# Mutations in a minibinder for a YopX domain protein

The target is a YopX protein domain-containing protein from a marine sediment metagenome.

Target sequence: MENNSFTRRMQHFYPGKEIFEIFYNSVEGKQCANVVQYKEQVILDALDKPKELLIKDKTISIRFDYPLTHEVSFEYNKKDGFTRLDLFRCIYEGYIKIYETEKDETGDPGAIEGLYNRKTSKGKFGIWGHYIDELLIEGVVYDSKDKVVELIIGS

Starting minibinder: MTKKEIEERADVIRENLEIMRELKEKAEQKLEENDGDEDEAQRLANKIFSLAERIFEAENVLEKVLAQ

Every structure and binding outcome described here is a computed prediction rather than a measurement.

## Helix 2 and the target's charged residues

Trial 1 makes the mutation K47H, and the variant is a far poorer predicted binder than the starting design. Binder Lys47, on helix 2, only grazes target Glu71, yet with histidine there the complex has no reliable pose. Histidine is shorter and mostly uncharged, so a lost attraction to the acidic surface may matter, though so faint a contact hardly explains the drop. The starting sequence remains the working design, the best so far and the basis for the next trial.

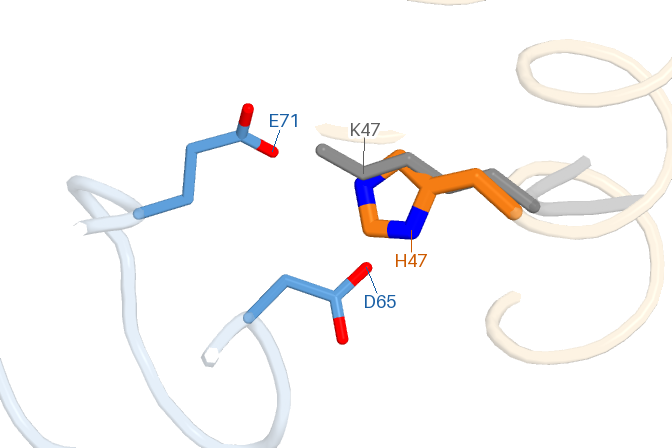
K47H near target Asp65 and Glu71, overlaid on the earlier pose, with the old side chain gray, the new one orange and target residues blue. These views use one predicted model apiece and draw its polar contacts as dashes; a bond that most other predictions lack is treated as absent in the text.

Trial 2 combines D39A and R54M, and ranks far worse. Binder Asp39 sits near the like charges of target Asp143 and Asp146. Binder Arg54 packs against and hydrogen-bonds to target Tyr66, and also bonds to the backbone of Ile153. Alanine should ease a repulsion, while methionine cannot replace arginine's side-chain hydrogen bonds. That makes R54M the likelier cause, but neither mutation is tested alone and the variant's placement is uncertain. Both are dropped.

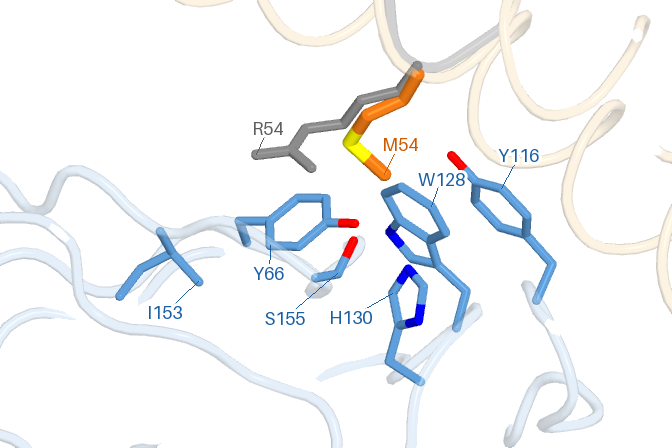
R54M overlaid on the earlier pose, with target Tyr66, Tyr116 and Ile153 among the residues drawn.

With R43W in trial 3, the modelled interface deteriorates sharply. Binder Arg43 forms a salt bridge with target Glu71 and lies against Glu150, despite being close to the target's own Arg63. Tryptophan yields no dependable binding mode, plausibly because a rigid, neutral ring cannot pair with those carboxylates. Arg43 stays.

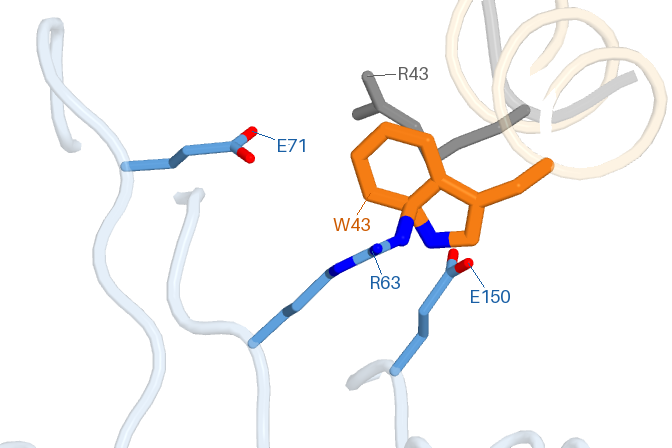
R43W beside target Arg63, Glu71 and Glu150.

## Contacts along both helices

Trial 4 introduces R9I, M20L and F49V, which together are far inferior by the score. On helix 1, binder Arg9 rests on target Ile112 and hydrogen-bonds to the Glu113 backbone, while binder Met20 packs against target Tyr116 and Trp128. On helix 2, binder Phe49 meets target Phe13. The replacements are nonpolar but have less reach, which could loosen several patches at once. No convincing complex emerges to tell their effects apart, and none is kept.

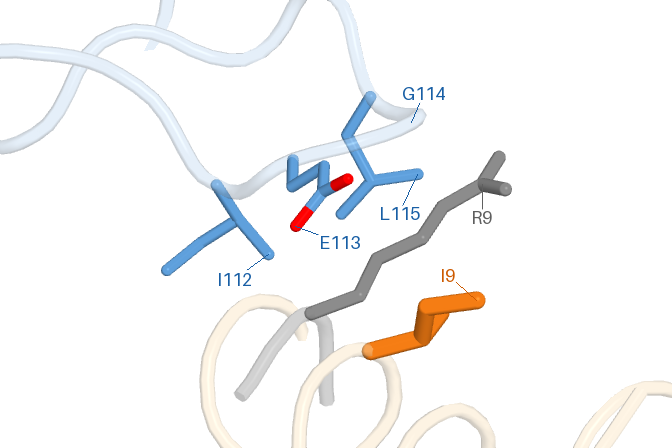
R9I next to target Ile112, Glu113, Gly114 and Leu115.

Q42E, S50I and V65L make up trial 5 and give a much poorer predicted binder, with no settled pose. Of these helix 2 residues, only Gln42 has a steady contact, a hydrogen bond to the backbone of target Phe13. Glutamate cannot donate a hydrogen bond as the amide can, which may account for the loss, although the larger side chains at binder positions 50 and 65 could also interfere. The working design is unchanged.

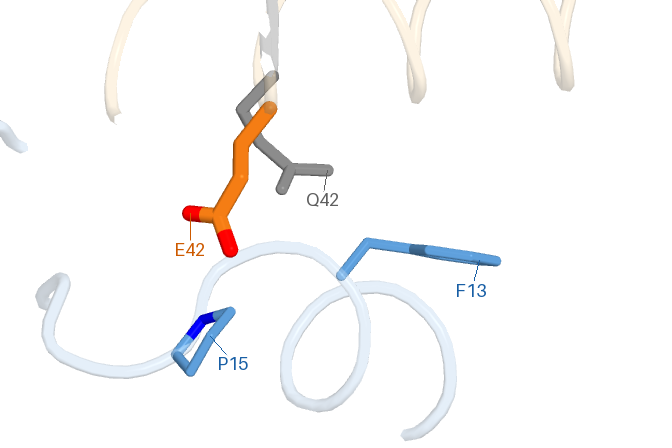
Q42E near target Phe13 and Pro15.

Trial 6 brings together R9Q, L23V and A58V, and ranks far below the working design. Besides altering the Arg9 contact with the target loop, it shortens binder Leu23, which lies on target Thr69 and Trp128, and enlarges binder Ala58, which touches target Tyr116. Valine might leave a gap at one site and crowd the other, and it is less suited to a helix than either original. The model cannot place the variant with confidence, so these remain guesses, and the set is discarded.

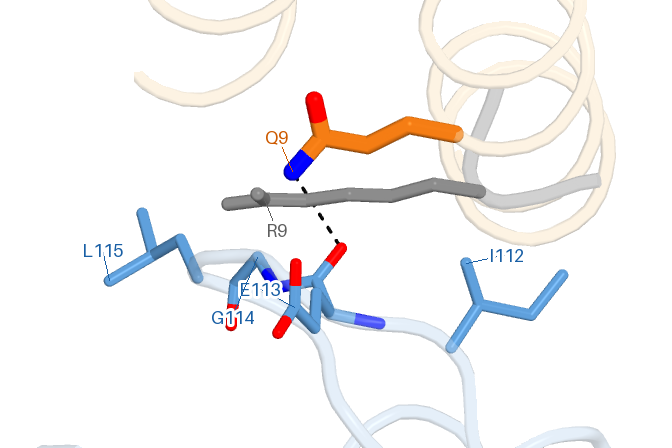
R9Q alongside target residues Ile112 to Leu115.

## Around target Tyr116

Trial 7 tests A58K alone, and the result is inferior by the score. Binder Lys58 gains a hydrogen bond to target Asn117 but gives up alanine's packing on Tyr116. On the other helix, binder Asn16 loses its bonds to the backbone of target Tyr116 and Arg118, and binder Met20 loses contact with Tyr116. The long side chain appears to disturb how both helices sit around the tyrosine, so Ala58 is retained.

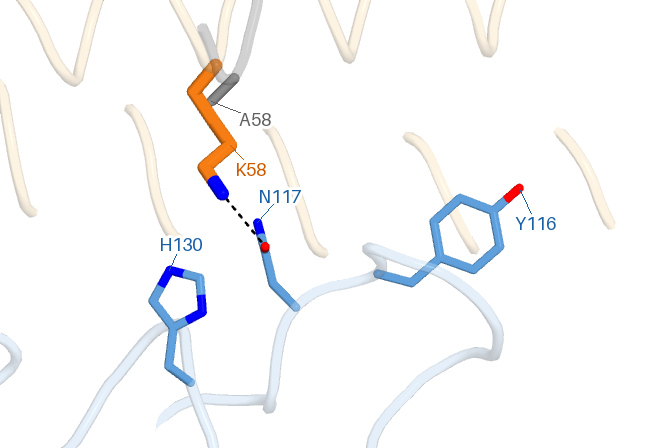
A58K with target Tyr116, Asn117 and His130.

In trial 8, N16D makes a far poorer predicted binder. Binder Asn16, in the middle of helix 1, hydrogen-bonds to the backbone of target Tyr116, Arg118 and Gly129. Aspartate has nearly the same shape, but it can only accept hydrogen bonds and brings a charge into close quarters. The lack of any trustworthy pose suggests that the site needs the neutral amide, and Asn16 stays.

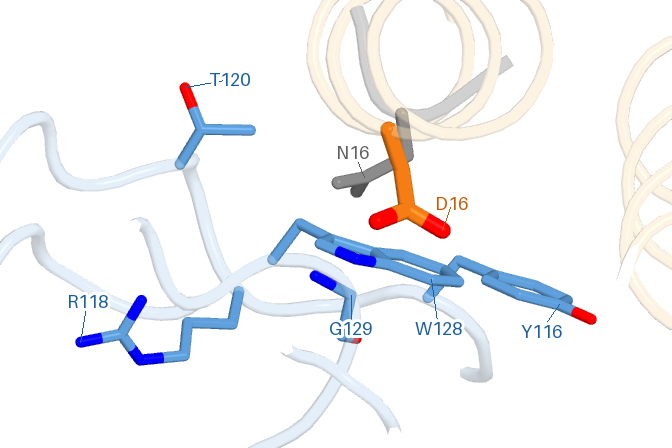
N16D overlaid on the earlier pose, among target Tyr116, Arg118, Thr120, Trp128 and Gly129.

## The start of helix 1 and the polar face of helix 2

Trial 9 pairs V12I with D39S, and the modelled interface improves. Binder Ile12 packs on target Asn117 and Lys119 as valine did, with a little more nonpolar surface. Binder Ser39 removes the negative charge near target Asp143 and Asp146 and hydrogen-bonds to target Lys17. Elsewhere, binder Glu8 meets target Ile112, binder Arg43 packs on target Arg63, and binder Lys47 forms a salt bridge with target Glu71. Relieved repulsion and fuller packing could both contribute, and the pair enters the working design.

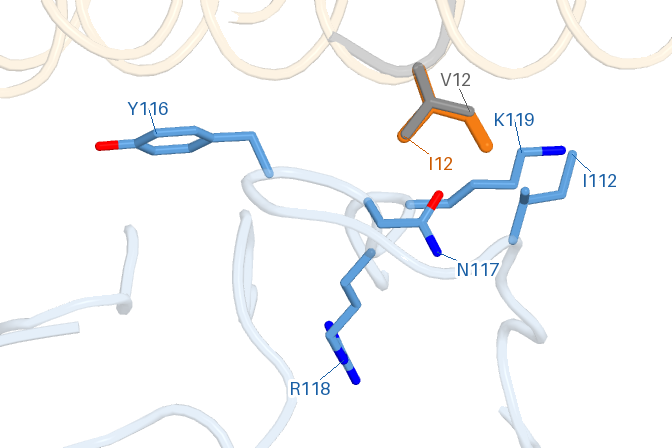
V12I among target Ile112, Tyr116, Asn117, Arg118 and Lys119.

R9L, E15D and R54Q, in trial 10, rank better than that design. Binder Leu9 keeps arginine's packing on target Asn117 but loses its contact with Gly114 and its bonds to the Glu113 and Leu115 backbone. Binder Glu15 only brushed target Thr120, and Asp15 has no steady partner. Binder Gln54 preserves the packing and hydrogen bond with target Tyr66, as well as a bond from its own backbone to Tyr116, but no longer reaches Ile153. Binder Asn16 gains a bond to target Thr120, while the Lys47 salt bridge disappears. These mostly reduced contacts do not explain the gain, though they show that arginine is dispensable at positions 9 and 54. All three mutations are carried forward.

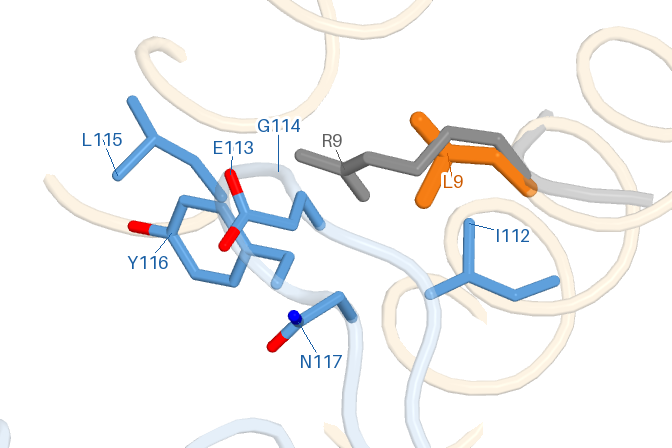
R9L beside the target loop from Ile112 to Asn117.

Trial 11 applies L9V and R43E, and is far inferior by the score, with no credible pose. Valine shortens the binder side chain that touches target Asn117. Glutamate at binder position 43 might suit target Arg63, but it replaces the salt bridge to Glu71 with a like charge and also faces Glu150. The charge reversal is the more probable cause, although it is not isolated, and neither mutation is adopted.

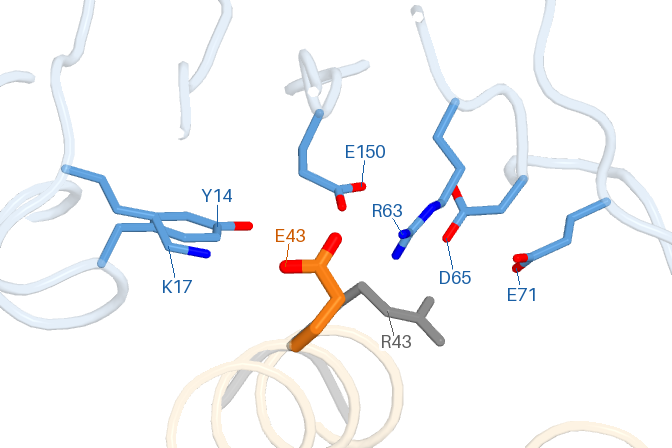
R43E overlaid on the earlier pose, with target Arg63, Asp65, Glu71 and Glu150 nearby.

L9H on its own, in trial 12, ranks worse. Binder His9 exchanges leucine's contact with target Asn117 for packing on Ile112 and Gly114 and a hydrogen bond to the Leu115 backbone. Binder Ile12 also reaches target Ile112. The added contacts do not account for the decline, though leucine's stronger preference for helices may play a part. Leu9 is kept.

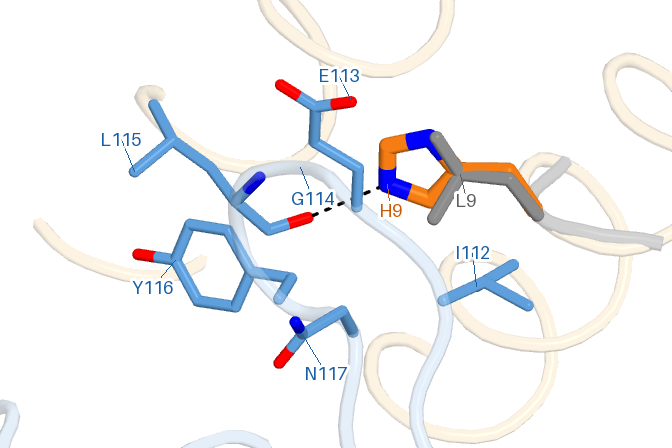
L9H against the target loop from Ile112 to Asn117.

Trial 13 combines R43E with K47E, and the modelled interface deteriorates severely. Binder Arg43 pairs with target Glu71, and binder Lys47 lightly touches Asp65 and Glu71. With both reversed, the binder presents carboxylates to an acidic patch and finds no well-defined position. Repulsion is the natural inference, in line with the other substitutions that remove positive charge here, and both basic residues remain.

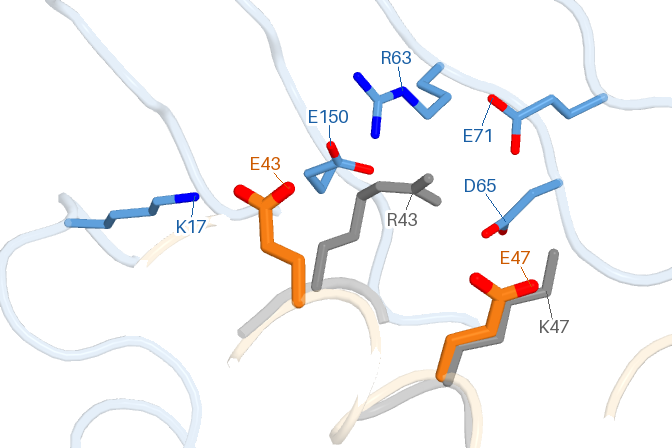
R43E and K47E overlaid on the earlier pose, near target Arg63, Asp65, Glu71 and Glu150.

## Helix 1 against the target loops

Trial 14 makes the single mutation I19T, giving a better predicted binder. Binder Ile19 packed on target Thr120 and Trp128, whereas Thr19 keeps the tryptophan contact and hydrogen-bonds to Thr120. Its combination of a methyl group and a hydroxyl seems well matched to a site that is part aromatic and part polar. Contacts also shift along the helix. Binder Ile12 leaves target Asn117 for Ile112 and Tyr116, binder Asp15 packs on target Lys119, and binder Glu8 and Leu9 lose their packing. The variant becomes the working design.

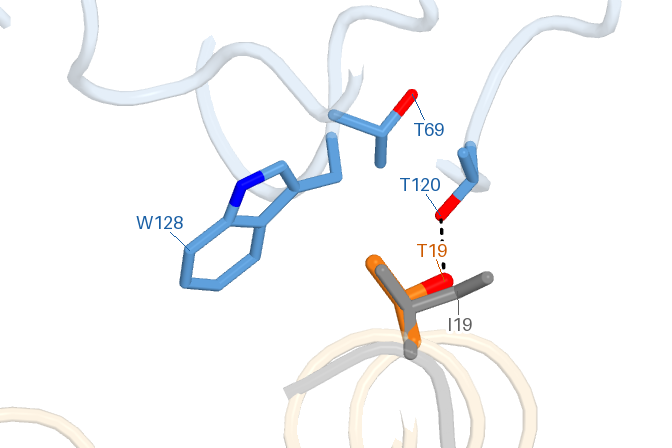
I19T with target Thr69, Thr120 and Trp128.

Trial 15 introduces I12T, D15E and S39G, and ranks worse. Binder Thr12 hydrogen-bonds to target Lys119 and touches Asn117, but gives up isoleucine's packing on Ile112 and Tyr116. Binder Glu15 keeps a bond to the target Thr120 backbone, while losing aspartate's bond to that side chain and its contact with Lys119. Binder Gly39 cannot bond to target Lys17. Elsewhere, small gains along helix 1 accompany the loss of the salt bridges from binder Arg43 and Lys47 to target Asp65. Any of the three mutations could contribute, and all are set aside.

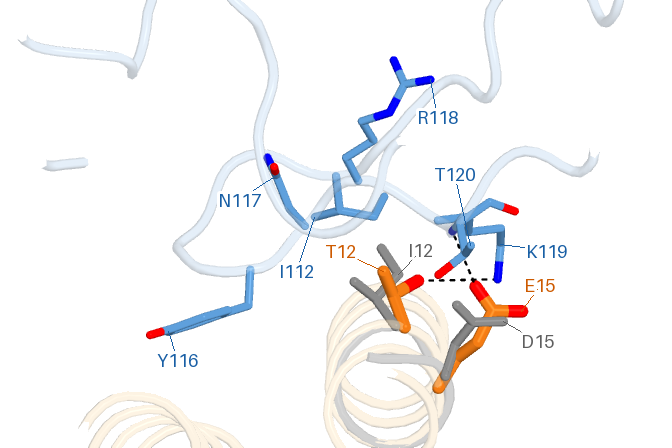
I12T and D15E beside target Ile112 and residues Tyr116 to Thr120.

With E5L, E8A and I12K, trial 16 produces a far poorer predicted binder that lacks a reliable pose. Binder Glu5 and Glu8 only skim target Ile112, whereas binder Ile12 nestles among target Ile112, Tyr116, Arg118 and Lys119. Lysine would put a positive charge beside two basic residues and weaken the nonpolar packing. That makes I12K the leading suspect, without clearing the other two, and the working design stands.

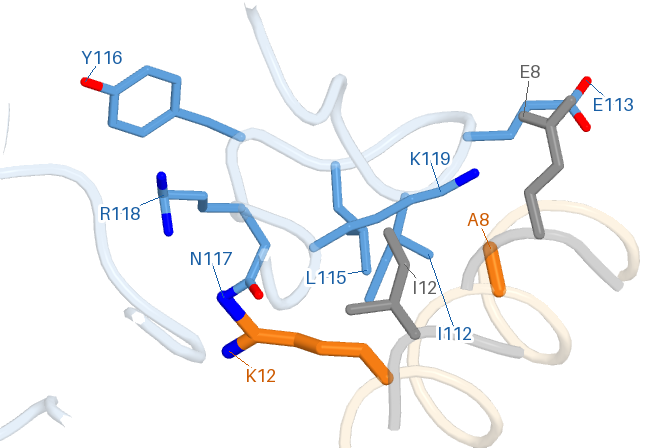
I12K and E8A near target Ile112, Tyr116, Arg118 and Lys119.

Trial 17 pairs L9G with M20E and is inferior by the score. Binder position 9 makes only glancing contact with either residue, though glycine may destabilize the helix. Binder Glu20 packs on and hydrogen-bonds to target Trp128 but loses methionine's contact with Tyr116. Binder Ile13 gains, and Glu57 loses, packing on target Leu115, and binder Arg43 parts from target Asp65 and Glu150. A carboxylate may fit the aromatic site less well than methionine, but the two effects cannot be separated, and neither mutation is kept.

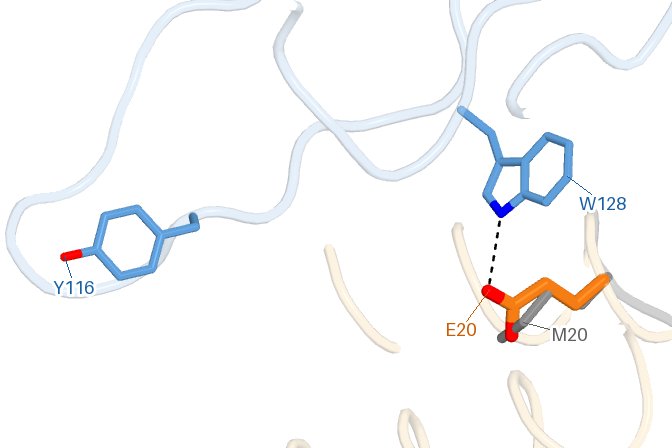
M20E beside target Tyr116 and Trp128.

## The whole interface

The best design overall comes from trial 14 and carries R9L, V12I, E15D, I19T, D39S and R54Q. It ranks far better than the start, and its interface is predicted with confidence.

Final minibinder: MTKKEIEELADIIRDNLETMRELKEKAEQKLEENDGDESEAQRLANKIFSLAEQIFEAENVLEKVLAQ

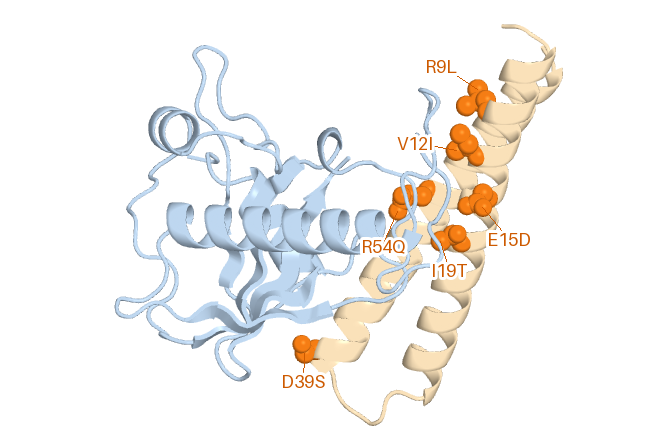
The final complex, with the target pale blue, the binder pale orange and side chains that differ from the start shown as orange spheres.

On helix 1, the predictions favor nonpolar packing interleaved with short polar side chains. Binder Asn16 supplies a neutral amide for the backbone of target Arg118 and Gly129, and Thr19 offers a hydroxyl to target Thr120 while touching Trp128. Each preference is supported by a single mutation. Binder Ile12, Met20 and Leu23 cover target Ile112, Tyr116, Trp128 and Thr69, and binder Asp15 bonds to target Thr120, though the evidence for these comes from combined mutations. At position 9, leucine is preferred to histidine despite making little contact.

On helix 2, they favor long, positive side chains at positions 43 and 47, facing target Asp65 and Glu71, and a small residue at 58 against target Tyr116. The best design also has a neutral hydrogen-bonding residue at 39 for target Lys17. Binder Gln42 and Asn46 rest on target Pro15 and Phe13 respectively, and binder Glu57 and Val61 on target Leu115.

The predictions weigh against an acid at binder position 16, loss of positive charge at 43 or 47, and lysine at 58. Less certainly, they disfavor polar or charged residues at 12 and 20. An added hydrogen bond tends not to help when it comes at the expense of packing on target Tyr116.